A binder for this bacterial STAS/SEC14 domain-containing protein has to cover a largely helical surface where aromatic and aliphatic side chains sit alongside lysines and glutamates. The chemical problem is to shield the greasy groups from water while leaving the charges solvated or paired. All structures and binding outcomes here are computed predictions, not measurements.

Target sequence: MIDLIDIGIDDALAFRVEGSITKDEMTTVLNHAREKIEAHDTIVLFEQIDSFGSVEMGALVEEFKYLFEVGISNIRKAAVLTDKKWVTKVVALEDKVFKSIEMKCFPISEREAAIAFLREA

Starting design, a 72-residue minibinder that meets the target with two helices: SRAVRRLLRRARRAARAYRELAEELLREAEALDPGDEEEREEAEELRLASRIIANSSAYLEIVEEMVTEENQ

The predicted pose of the binder on its target:
Amino acid sequence: MIDLIDIGIDDALAFRVEGSITKDEMTTVLNHAREKIEAHDTIVLFEQIDSFGSVEMGALVEEFKYLFEVGISNIRKAAVLTDKKWVTKVVALEDKVFKSIEMKCFPISEREAAIAFLREA
Amino acid sequence: SRAVRRLLRRARRAARAYRELAEELLREAEALDPGDEEEREEAEELRLASRIIANSSAYLEIVEEMVTEENQ
Repeated sequence: MIDLIDIGIDDALAFRVEGSITKDEMTTVLNHAREKIEAHDTIVLFEQIDSFGSVEMGALVEEFKYLFEVGISNIRKAAVLTDKKWVTKVVALEDKVFKSIEMKCFPISEREAAIAFLREA
Repeated sequence: SRAVRRLLRRARRAARAYRELAEELLREAEALDPGDEEEREEAEELRLASRIIANSSAYLEIVEEMVTEENQ
């Protein structure tokens, strides 16, 4: 399940993940990202991972198709909130791989620190 | 077309990096004690994570092929 959330930042795409992700849910989030990029040119990401289950195959395809079309050059910063150790390893890898995106991981309890990070230039 | 080639090179590096992480997580799961309930549950989570990340690597390659074909 993916729920869009409001963190009080106009050029942010913010969402919370709990459990499994469907193609329709991923498509909805990516459409919102396209709208934000169209309005603001570049965006920041706030990604809260409460729990993570299976990901529907179509959702992965849409996510990576989006990243190639628009995502990498149009994302400035990403904050990933999680208490899962393996997610922090993924974020550390992605921060090294996607050098144009400044990425940082936070405990789920540190929402305000994550928001402060996204607001920094 | 130069921007597309740059994106494709980055995607290939990302796919390799994801695959290496998936293998690392699988090795971590295999090192845990299957006789310990807590470690067995952690190993199952790491195997799930490894599968998700390996699938992400494979789908990056599929998207690369689609983008390459569109620009031919």

The first mutant carries Y18Q in helix 1. As long as this mutation is included, the binder is predicted to underperform the starting design. Binder Tyr18 lies against target Leu93 and Glu94 and hydrogen bonds to the latter. With glutamine, no reliable binding arrangement emerges. An amide can still hydrogen bond, so the ring's reach and surface are probably what is missed. Tyrosine stays.

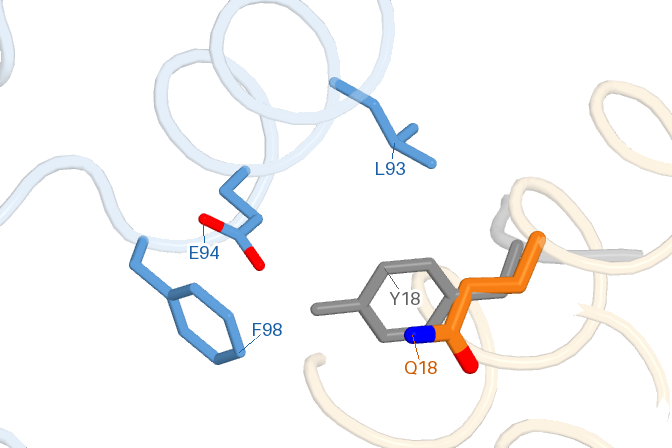
Y18Q is shown beside target Leu93, Glu94 and Phe98, with the old side chain gray, the new one orange and target residues blue. These views use one predicted model apiece and draw its polar contacts as dashes; the discussion ignores those that don't recur across predictions.

The predicted effect of E45G, in helix 2, on binding is negative. Binder Glu45 forms a salt bridge with target Lys84 and rests against both that lysine and Trp86. The glycine mutant cannot be placed on the target with confidence, plausibly because it gives up the charge and the packing and also loosens the helix. Glutamate is retained.

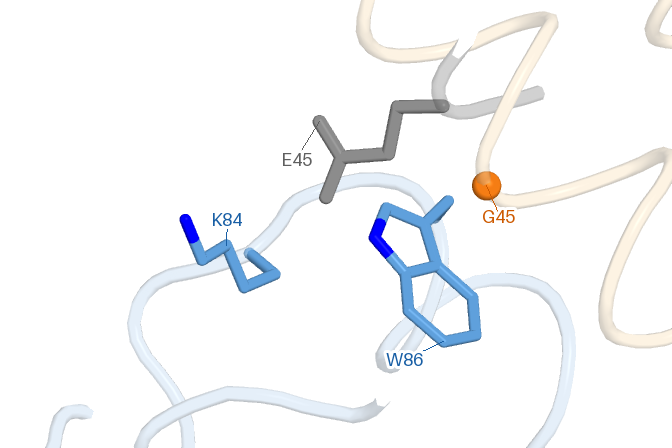
E45G is shown with target Lys84 and Trp86.

Where A11T is made in helix 1, modelled affinity is preserved. Binder Ala11 sits against target Phe68, whereas threonine only grazes it, and binder Met66 loses contact with target Lys65. The small polar side chain seems tolerable but offers no advantage, so the starting design stands.

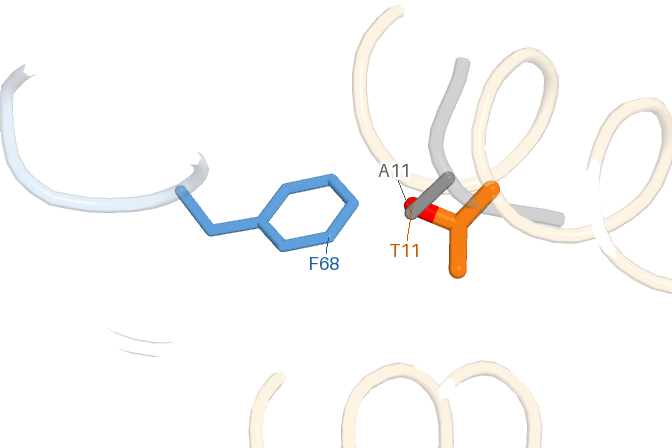
A11T is shown next to target Phe68.

With L25V and E45D both included, the binder is expected to fall far behind the starting design. Binder Leu25 and Glu45 reach target Trp86 from different helices, and Glu45 also pairs with target Lys84. The mutant has no dependable pose. Shortening both side chains may undermine this patch, but the blame cannot be divided, and the pair is dropped.

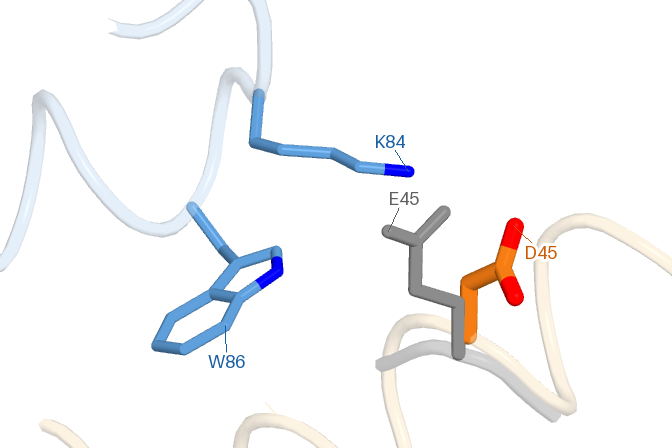
E45D is shown with target Lys84 and Trp86, with the mutant laid onto the earlier design's pose.

The computed effect of Y59A, in helix 2, is strongly positive. Binder Tyr59 contacts target Met57, Leu60, Val61 and Phe64, and alanine keeps all but Met57. New contacts also appear, from binder Tyr18 to target Phe64, binder Ile52 to target Val55, and binder Val63 to target Val61. The likely reading is that the bulky ring props the surfaces apart, while a methyl group lets both helices settle in. This becomes the best design so far.

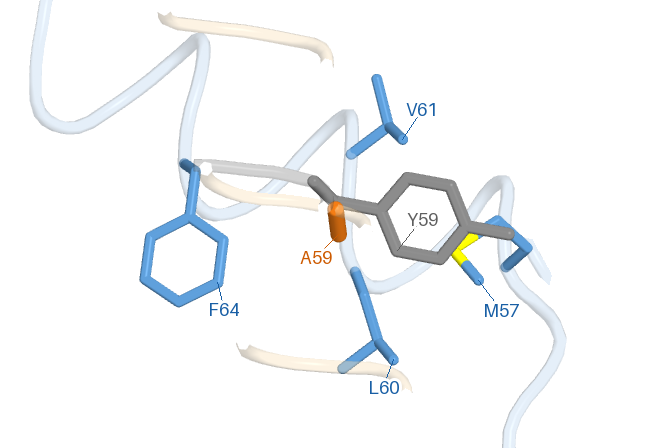
Y59A is shown among target Met57, Leu60, Val61 and Phe64.

Where E45D and A58R are added to that design, both in helix 2, predicted affinity holds steady. Binder Asp45 keeps the salt bridge to target Lys84 and the hydrogen bond that glutamate now makes to target Trp86, but gives up the packing on both. Binder Arg58 leans on target Met57, which alanine hardly reaches. Elsewhere, binder Ala14 and Ile53 lose target Val97 and Trp86, respectively. Gains and losses may cancel, and neither mutation is kept.

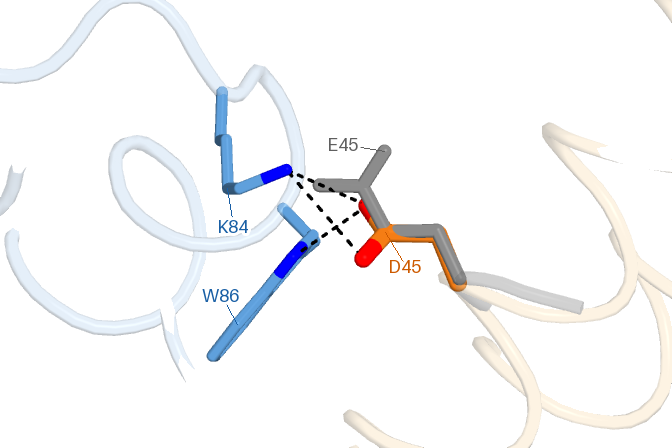
E45D is shown beside target Lys84 and Trp86.

As long as L21D and E28Y are included in helix 1, the binder is predicted to trail the best design so far by a wide margin. Binder Leu21 nestles among target Lys89, Val90 and Leu93, while binder Glu28 pairs with that lysine. No trustworthy complex emerges for the mutant. Burying a carboxylate and removing a salt bridge could each be costly, and both mutations are discarded.

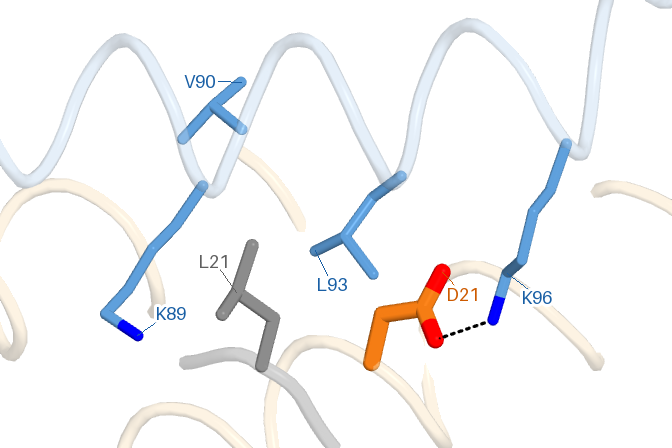
L21D is shown with target Lys89, Val90, Leu93 and Lys96.

The modelled effect of I52L with I62L, both in helix 2, is neutral. Binder Leu52 adds target Leu60 and Trp86 to isoleucine's partners, Phe52 and Val55. However, binder Leu62 nearly lets go of target Val61, and binder Ile53 loses target Trp86. Moving the side-chain branches seems only to redistribute the packing, so both isoleucines remain.

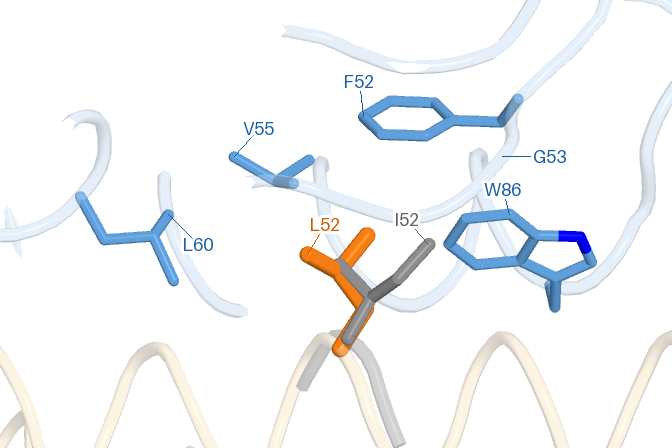
I52L is shown with target Phe52, Gly53, Val55, Leu60 and Trp86.

Where A11I and I62V are made together, predicted affinity climbs. Binder position 11 still meets target Phe68, and position 62 still meets target Val61. The Phe68 ring gains binder Arg10 as a neighbor and loses binder Val63 and Val67, while binder Ile53 parts from target Trp86. A larger hydrophobe at 11 may cover the ring better, though this mutant alone cannot separate the two changes. Both are carried forward.

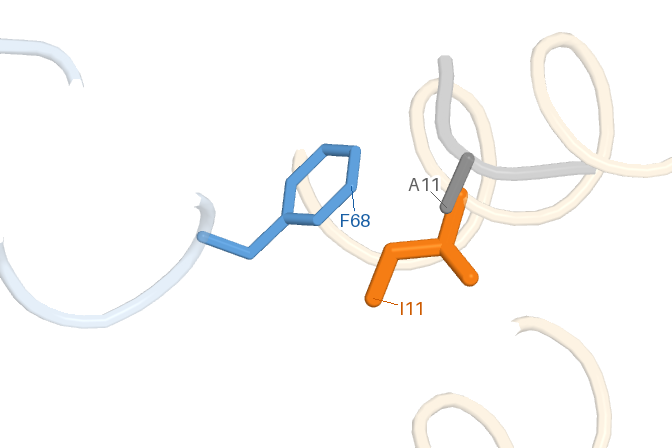
A11I is shown next to target Phe68.

With L48S included in helix 2, the binder is expected to track the best design so far closely. Binder Leu48 rests on target Gly53, in a loop. Serine finds no lasting partner, and binder Ile52 loses target Val55. These loop contacts appear to contribute little here, and the mutation is not adopted.

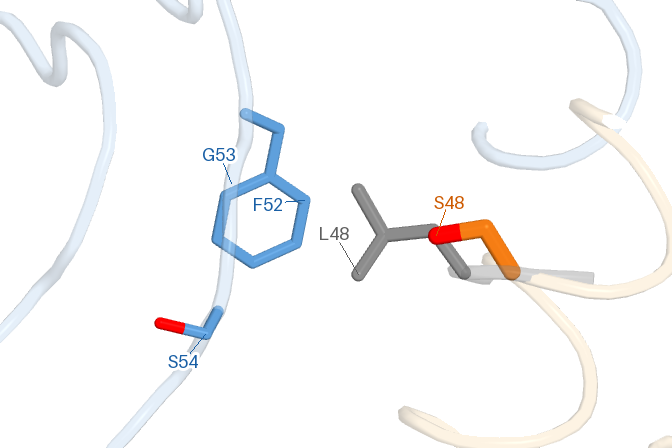
L48S is shown beside target Phe52, Gly53 and Ser54.

The effect of M66E, late in helix 2, on computed binding is neutral. Binder Met66 lies along target Lys65, and glutamate replaces that packing with a salt bridge. An exposed ion pair has to compete with water, which may explain the even trade. Methionine stays.

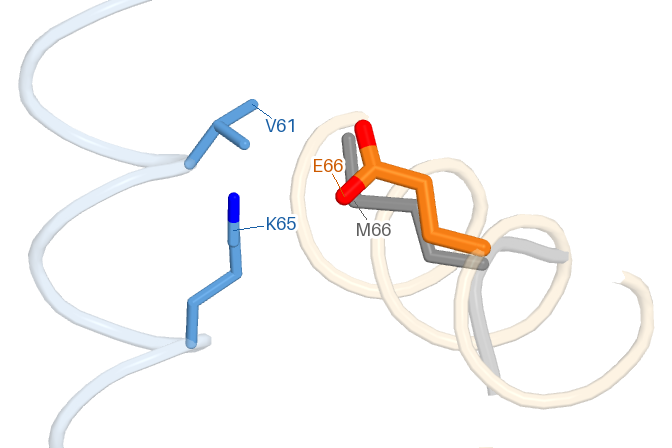
M66E is shown with target Val61 and Lys65.

Where V62I restores the original residue, predicted affinity is essentially unchanged. Isoleucine reaches target Met57 as well as Val61, with no evident benefit, so valine remains. This suggests that A11I supplies most of the gain in the earlier pair.

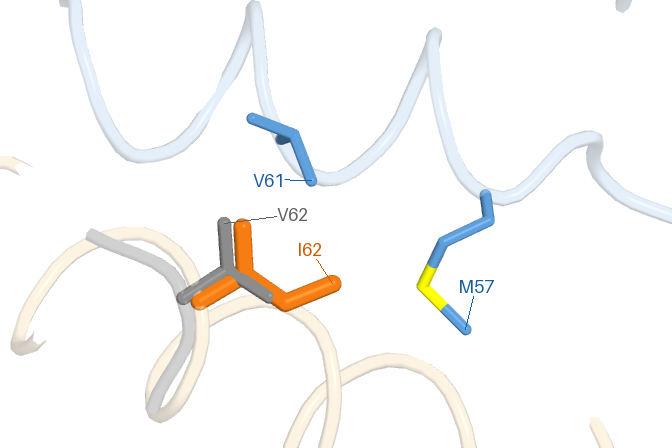
V62I is shown with target Met57 and Val61.

As long as L25V and A49G are included, one in each helix, the binder is predicted to outbind the best design so far. Binder Leu25 by now only brushes target Trp86 and Lys89, whereas valine sits against the tryptophan. Binder Gly49 gives up most of alanine's contact with that ring, but binder Leu46 and Ile52 now reach it, and binder Leu48 gains target Phe52. Together the smaller residues may give the indole room to seat itself, and both are kept. L25V also belongs to an earlier, much weaker mutant, so its surroundings seem to matter.

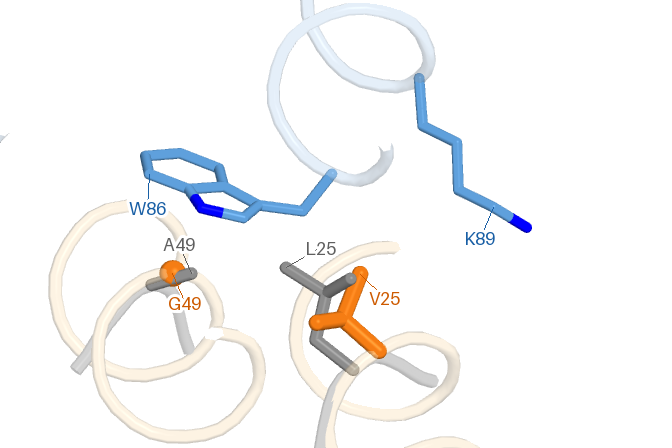
L25V and A49G are shown with target Trp86 and Lys89.

The predicted effect of V62I on this new background is neutral. Once more the added methyl group extends contact from target Val61 to Met57, and once more that appears dispensable. The binder keeps Val62.

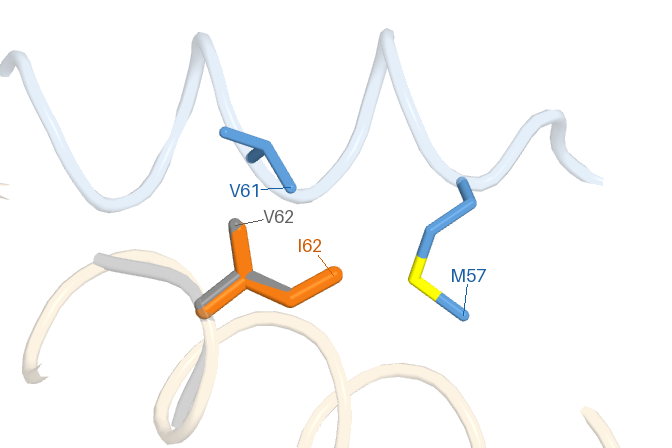
V62I is shown beside target Met57 and Val61.

Where E70D is made, near the binder's C terminus, modelled affinity is preserved. Binder Glu70 sits close to the like charge of target Glu69, while the shorter aspartate has no persistent target contact. Any repulsion is probably weak and screened by water, and the mutation is left out.

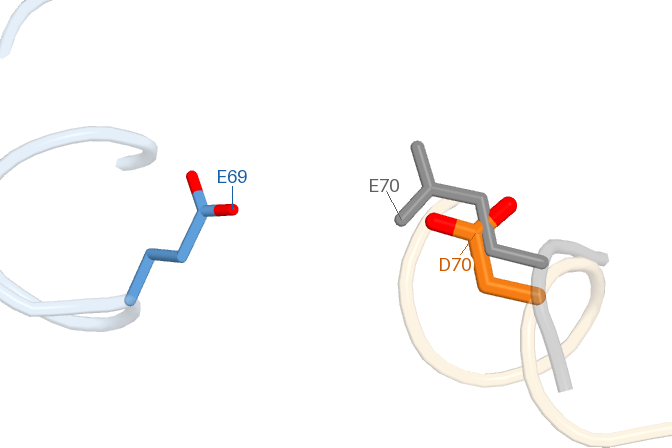
E70D is shown with target Glu69.

With L46V included in helix 2, the binder is predicted to keep pace with the best design so far. Valine loses leucine's contact with target Trp86, and binder Glu45 loses both its hydrogen bond and its packing there. The contacts do not explain why this costs so little. Leucine is retained.

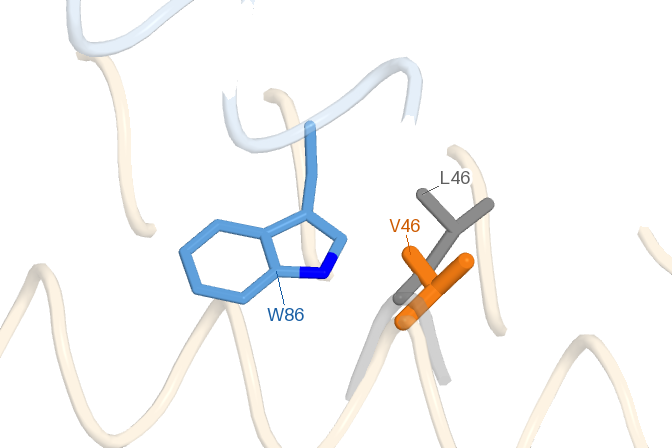
L46V is shown with target Trp86.

The computed effect of V25I, in helix 1, is neutral. Both β-branched side chains rest against target Trp86, so there seems to be room for another methyl group but no reward for it. Valine stays.

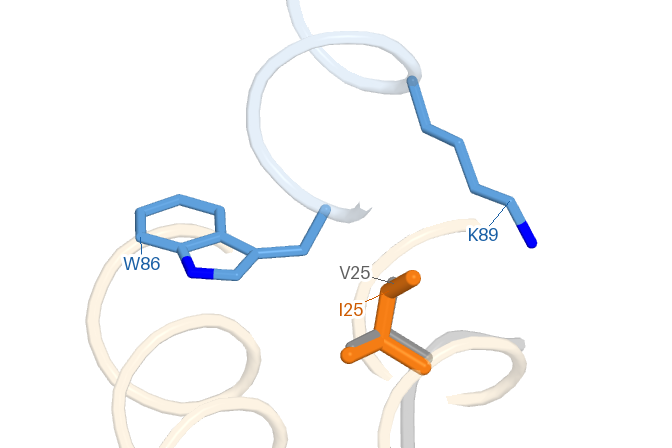
V25I is shown beside target Trp86 and Lys89.

The best design overall combines A11I, L25V, A49G, Y59A and I62V. It has a confidently modelled interface and is predicted to bind far better than the start.

Its sequence: SRAVRRLLRRIRRAARAYRELAEEVLREAEALDPGDEEEREEAEELRLGSRIIANSSAALEVVEEMVTEENQ

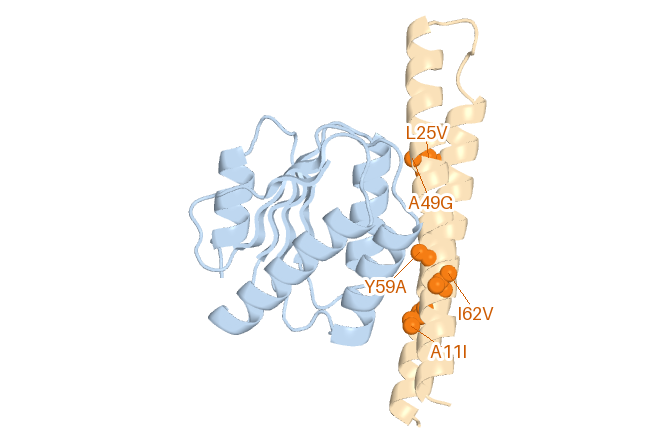
The whole final complex is shown with the target pale blue, the binder pale orange and the side chains that differ from the start as orange spheres.

For this target, the predictions favor close hydrophobic packing around its Phe64, Phe68 and Trp86, with small binder residues where the fit appears tight. The clearest case is alanine at binder position 59, facing target Leu60 and Val61. Isoleucine suits binder position 11, opposite target Phe68. Around target Trp86, they favor valine or isoleucine at binder position 25 together with glycine at 49.

They also favor keeping binder Tyr18 against target Leu93 and Glu94, and an acidic residue at binder position 45 for target Lys84. Hydrophobic Leu21 and acidic Glu28 of the binder, tested only as a pair, are worth preserving near target Lys89. Binder positions 46, 48, 62, 66 and 70 accept the substitutions tried with little predicted change.

The things to avoid, on these predictions, are a bulky ring at binder position 59, losing the ring at 18, glycine at 45, and a charge at 21 combined with loss of the acid at 28. Shortening 25 and 45 together is also strongly disfavored, at least in the starting design.